# Changes to a minibinder against a cotton F-box protein

The target is the F-box/FBD/LRR-repeat protein At3g52680-like from Gossypium.

Target sequence: MLFFALSYCFDDGDDFPIFPCLLDLQLGIDYCFGWKLLPYFLENSPVLRYISLYRESETKYTTAIAEGKHKEADDTYGWKPPKQVPECLMDRLKNIEVRNLWRRKSECEVVKYLLENGKALEKMRISFEEDGISDEIDEDTIENFPRASESMILKISD

Starting binder: EEDEEELEKRIEELLDQLEKSGKSGYGKWFKKQKKKIKKKKKKNKKKYYKKLINAIEAVLNYPPE

In silico complex, binder last:
């Protein structure tokens, strides 16, 4: 399993490494730069079967903004969907875990993309940040997203 | 400062290890990230250098044994 916690990225990924044998990934989603690295890993990991996404606390984000240590992110929090559906989503990526998801609308674009394009998905587990600040989305919001894999199991917990 | 210089030296050592590992192209992306971090204010550089070190180490250990 590859554990990767760098979320800062300046480029569109032209030189991002290829991981031809990567099966299992744990990726930290930094409050500063958000989801920016996820598409690069999806695009460069053709046999990826499992990914765990750990969202850094929304409280740390808002505290950093209030203290002047960080500027408020744009509406996308760094999410730019892959230009083409990654190979791993088409037939290999079976299991996704998203931990500490913010209850903010910006998070929806990422989750929606994974559900809509994850043709091989068997299970997705989502947990919201327990003491989060936002109240913009709930379990029903996510449960109503279209799914490419009709037989998959979606589990959402608090 | 001294910690910052140690972190920069560690990054250069890790980039050299990537090159010697025969994984051409891997180091180019990391070198770009290092250059961009170097332009940050001093108090931010240390945080981002540590993140970069962890990322390069993760790639060096890929694939797992």

Nothing here is measured in a laboratory: every structure and outcome is a computed prediction.

## Step 1: Y to W at position 26, K to L at 36, K to Y at 40

The predicted call on these changes is worse than the reference, the best design so far, which is initially the starting binder. All three lie in binder helix 2. In the reference, Y26 rests on target P17 and hydrogen-bonds to the I18 backbone, K36 pairs with target D11, and K40 hydrogen-bonds to target Y8. The variant cannot be placed reliably, so its contacts offer no explanation.

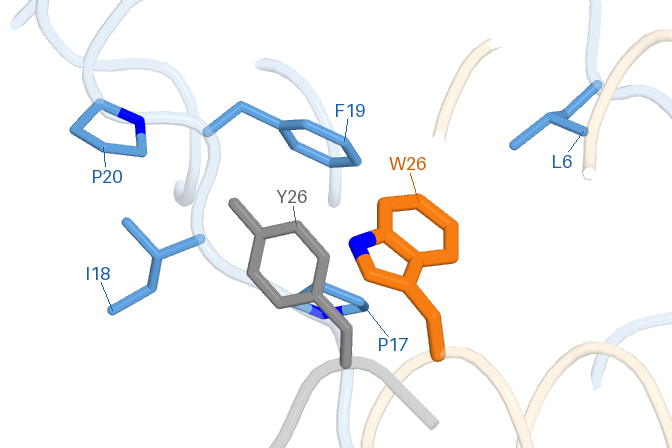
Y to W at position 26, with the old side chain gray, the new one orange, and target residues including P17 and I18 blue. In every panel, a dashed line is a polar contact in that particular model; the discussion ignores those that don't recur across predictions.

## Step 2: Y to L at position 26, K to Y at 28, K to I at 51

Against the reference, predicted binding is weaker. Leucine lacks the hydroxyl of Y26, and the other changes remove the charges that pair binder K28 with target D15 and binder K51 with target D30. These losses may matter, but the new pose is uncertain.

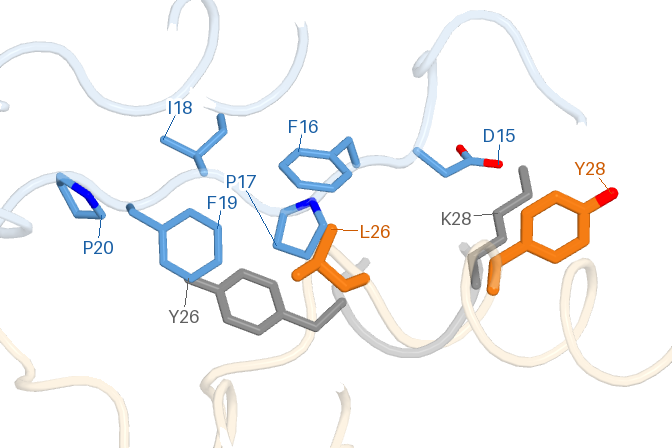
Y to L at position 26 and K to Y at 28, overlaid on the earlier pose near target D15 and P17.

## Step 3: G to Q at position 25, A to D at 55

Modelled with the target, this variant is seemingly a stronger binder. In helix 3, A55 lies against target F4 and L6. Aspartate keeps those contacts and adds hydrogen bonds to the backbone of target A5 and L6, plausibly because its carboxylate suits exposed amide groups. Q25 only grazes target P17, though its share cannot be separated. Binder K47 gains a salt bridge to target E56, while binder Y26, K36 and V59 each lose an interaction. Both changes carry forward.

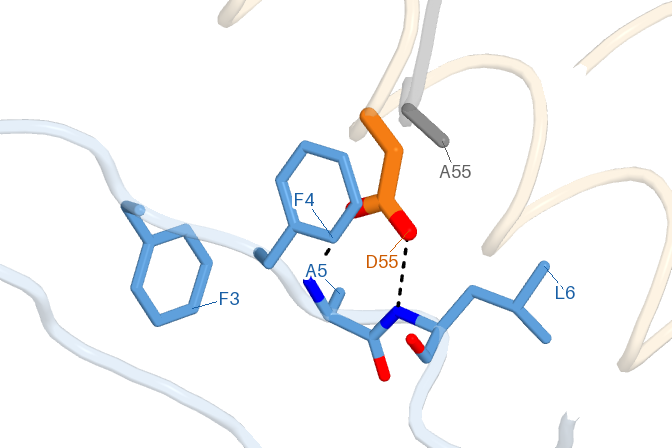
A to D at position 55, beside target F4, A5 and L6.

## Step 4: W to F at position 29, I to L at 37, K to Y at 47

This set is likely an improvement. Binder W29 spreads across a broad patch, whereas the smaller F29 settles on target F10, F16 and P17, a nonpolar cluster suited to a phenyl ring. Binder L37 reaches target C9, where isoleucine has no lasting contact. Y47 hydrogen-bonds to target E56, replacing lysine's salt bridges to D30 and E56. Binder K32 and Q33 now engage target D14, and the bridges to D15 disappear. All three changes enter the reference.

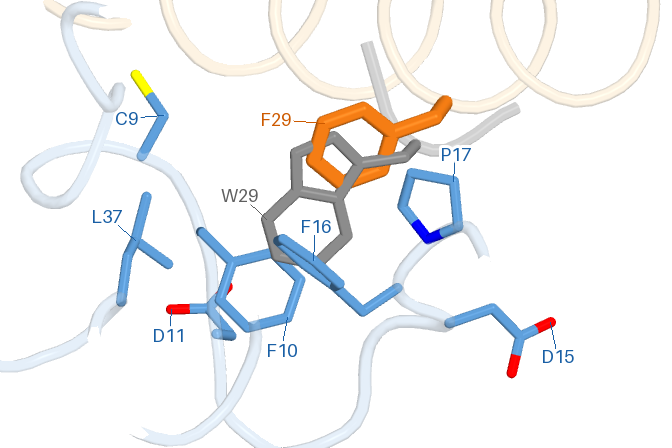
W to F at position 29, among target F10, F16 and P17.

## Step 5: K to G at position 41, A to S at 58, E to N at 65

The computed call is worse. S58 in helix 3 gains a hydrogen bond to the target F3 backbone, loop position 65 still touches target C21, and position 41 stays out of contact. However, binder Y62 loses its hold on target C21. That loss, or a loop loosened by glycine, may outweigh the new bond.

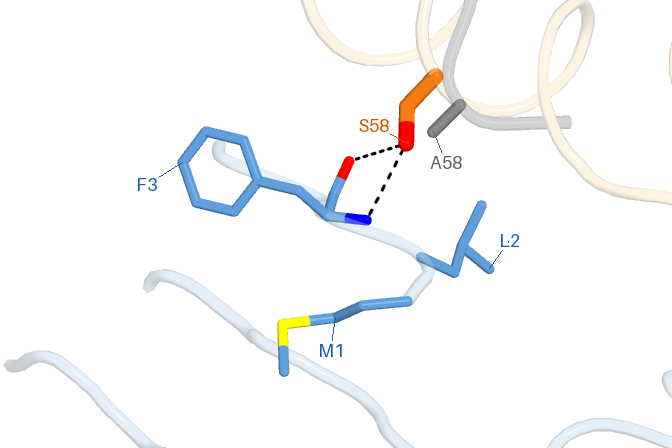
A to S at position 58, near target M1, L2 and F3.

## Step 6: K to P at position 42, L to M at 52, E to K at 57

Compared with the reference, modelled binding is stronger. The partners stay the same: loop position 42 meets target Y8, position 52 in helix 3 meets target L6, and 57 has no steady partner. Binder K40 gains a salt bridge to target D11. Proline may stiffen the loop and help position it, but no change is isolated. All three are kept.

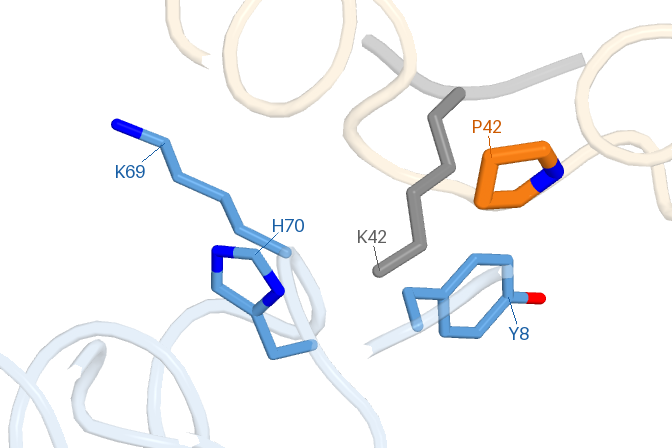
K to P at position 42, with target Y8, K69 and H70.

## Step 7: K to H at position 32, D to V at 55

This pair is likely a setback. Histidine, usually uncharged, only brushes target D14, with which K32 forms a salt bridge. V55 still touches target F4 but cannot make the backbone hydrogen bond that D55 now forms there. Either loss could be responsible.

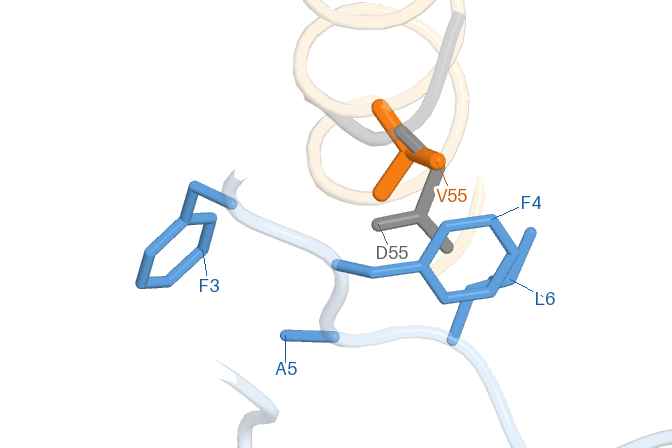
D to V at position 55, beside target F3 through L6.

## Step 8: S to G at position 24, K to R at 28, N to L at 54

In the modelled complex, this variant seems a weaker binder. Positions 24 and 28 in helix 2 have no stable contact before or after. Position 54 shifts from target F4 to F3, and its neighbour D55 loses its backbone hydrogen bond. Bonds from binder Q33 to target D14 and binder N44 to target H70 also vanish, suggesting a wider disturbance.

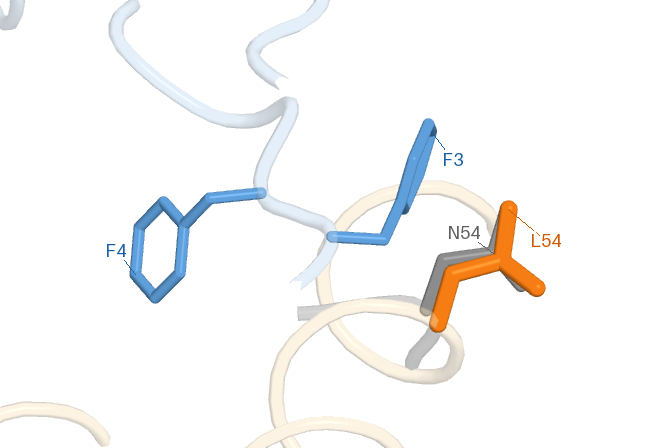
N to L at position 54, near target F3 and F4.

## Step 9: Q to E at position 25, Y to F at 62, P to Q at 64

The prediction calls this set worse. In the binder's terminal loop, Y62 lies against target M1, F19, C21 and L22 and hydrogen-bonds to the C21 backbone. Phenylalanine keeps only the packing against C21 and L22. Positions 25 and 64 remain peripheral, so the missing hydroxyl is a plausible cause.

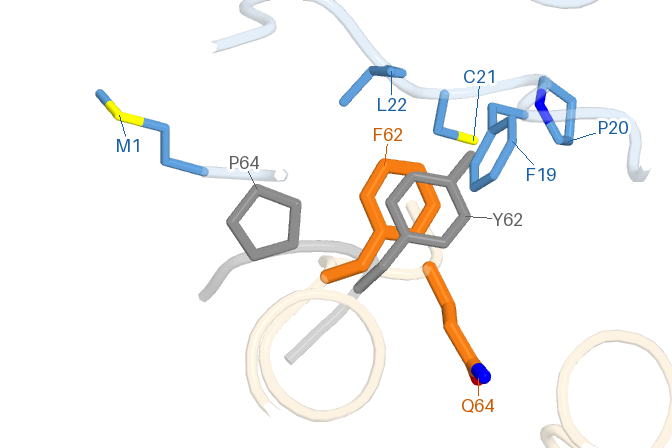
Y to F at position 62 and P to Q at 64, with target F19, C21 and L22.

## Step 10: V to T at position 59, E to N at 65

Against the reference, expected binding is about equivalent. Position 59 in helix 3 only skims the target with either side chain, and 65 makes no lasting contact. Little seems at stake at either site, and the reference stays.

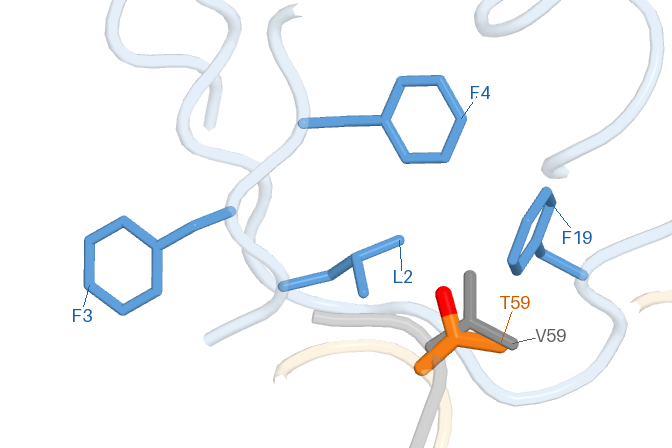
V to T at position 59, near target L2, F3, F4 and F19.

## Step 11: N to Y at position 44, K to V at 51, D to L at 55

Modelled in complex, this variant is seemingly a far weaker binder. The binder gives up N44's hydrogen bond to target H70, K51's salt bridge to target E56, and D55's bond to the target F4 backbone. The replacements all find packing partners, with L55 against target L2, F3 and L6, but nonpolar contact apparently cannot repay the polar losses.

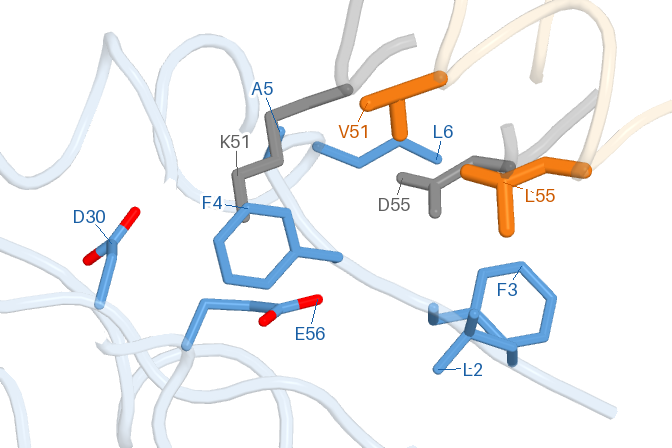
D to L at position 55 and K to V at 51, with target L2 through L6 and E56.

## Step 12: Y to L at position 26, F to V at 29, L to F at 37

These changes are likely a large setback. Helix 2 loses the rings that cover target F10, F16, P17 and F19, and gains bulk where binder L37 now meets target Y8. Poorer fit is a reasonable guess, but the variant has no dependable pose to confirm it.

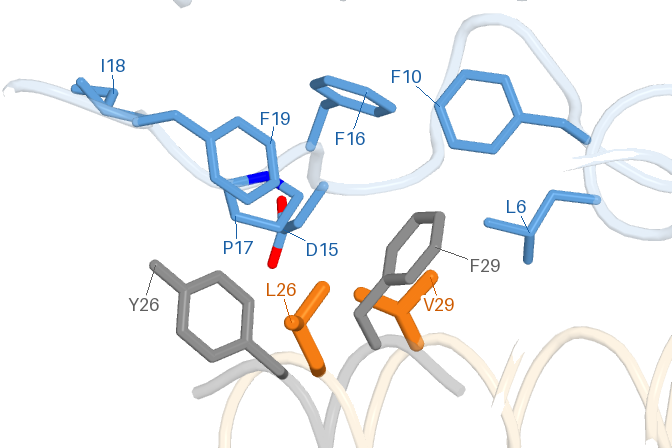
F to V at position 29 and Y to L at 26, with target F10, F16, P17 and F19.

## Step 13: Y to I at position 26, F to M at 29, Y to T at 47

The predicted call is far worse. I26 still touches target P17 and F19 but lacks the bond to the I18 backbone. M29 trades target F10 for F4 and L6. In helix 3, the short T47 loses tyrosine's contacts with target Y31 and E56. The aromatic residues seem to supply reach and shape that these replacements lack.

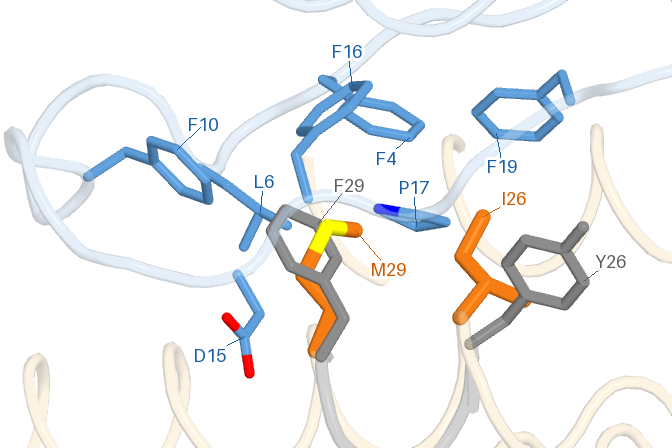
F to M at position 29 and Y to I at 26, among target F10, F16, P17 and F19.

## Step 14: K to W at position 43, K to R at 51, D to I at 55

Relative to the reference, computed binding is weaker. Loop residue W43 gains packing against target K69 and H70, but binder N44 and Y48 lose interactions with H70. R51 preserves the salt bridge to target E56. I55 adds nonpolar contact and forfeits the backbone bond, a loss shared with valine and leucine that may again contribute.

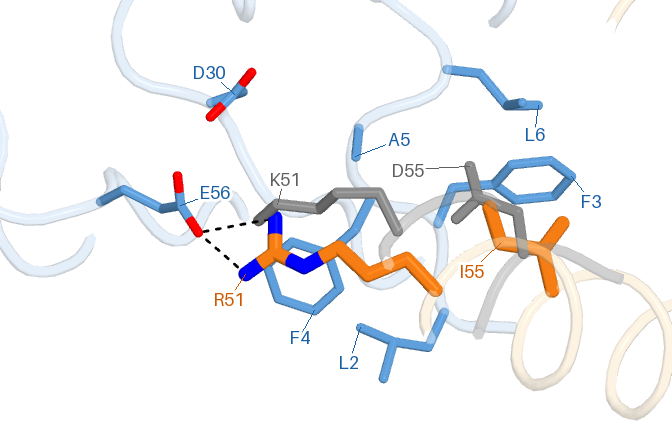
D to I at position 55 and K to R at 51, near target F4, L6 and E56.

## Step 15: K to N at position 40, N to S at 44, Y to F at 62

As modelled, this variant seems a far weaker binder. K40 hydrogen-bonds to the target Y8 backbone and pairs with D11, whereas the shorter, neutral asparagine scarcely reaches Y8. S44 bonds to the target K69 backbone instead of H70, and F62 again lacks the bond to target C21. Losses at separate sites probably add up.

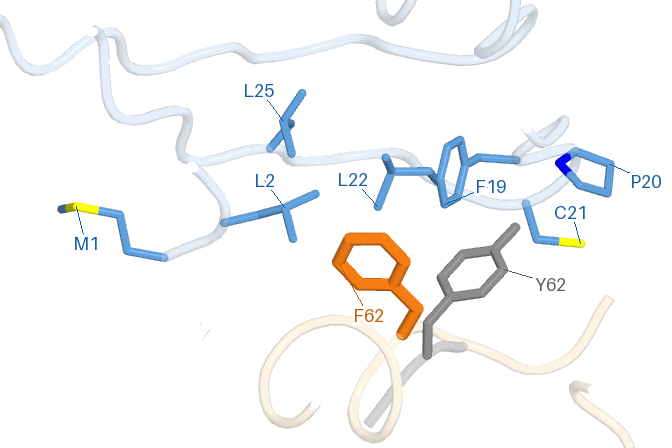
Y to F at position 62, with target L2, F19, C21 and L22.

## Step 16: K to E at position 36, K to H at 51

This pair is likely a setback. Binder K36 bridges target D11 and D14, while glutamate puts a negative charge beside D11, where repulsion is expected. H51 touches target F4 but gives up the salt bridge to E56.

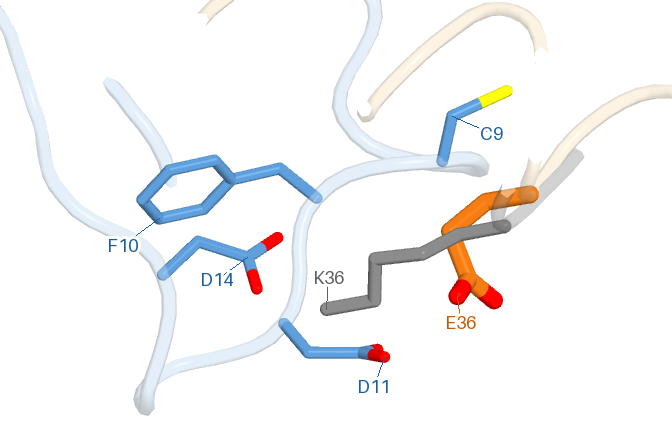
K to E at position 36, near target C9, D11 and D14.

## What the target wants from a binder

The best design is the reference from step 6, which also carries the changes of steps 3 and 4. It is predicted to be far better than the start, with a confidently modelled interface.

Final binder: EEDEEELEKRIEELLDQLEKSGKSQYGKFFKKQKKKLKKKKPKNKKYYYKKMINDIKAVLNYPPE

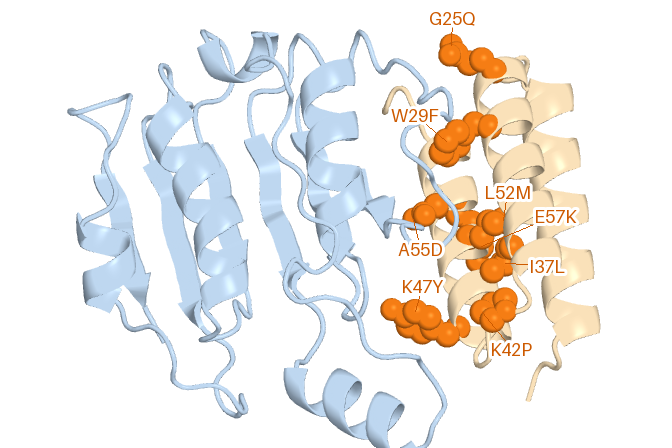
The final complex, with the target pale blue, the binder pale orange, and side chains that differ from the start as orange spheres.

In binder helix 2, the predictions favor Y26 and F29 against the nonpolar patch around target P17. They also favor lysines at 32, 36 and 40, with Q33, facing the acidic target D11 and D14. Binder L37, P42, Y48 and M52 supply packing around target L6 and Y8.

Elsewhere, they favor side chains that make polar bonds: binder D55 to the target backbone near F4, Y47 and K51 to target E56, N44 to target H70, and Y62 to the target C21 backbone.

They disfavor nonpolar residues at binder position 55, replacing Y26 or Y62, removing the ring at 29, and removing or reversing positive charges near the target's acidic residues. Because every step combines changes, each preference for a single position remains an inference.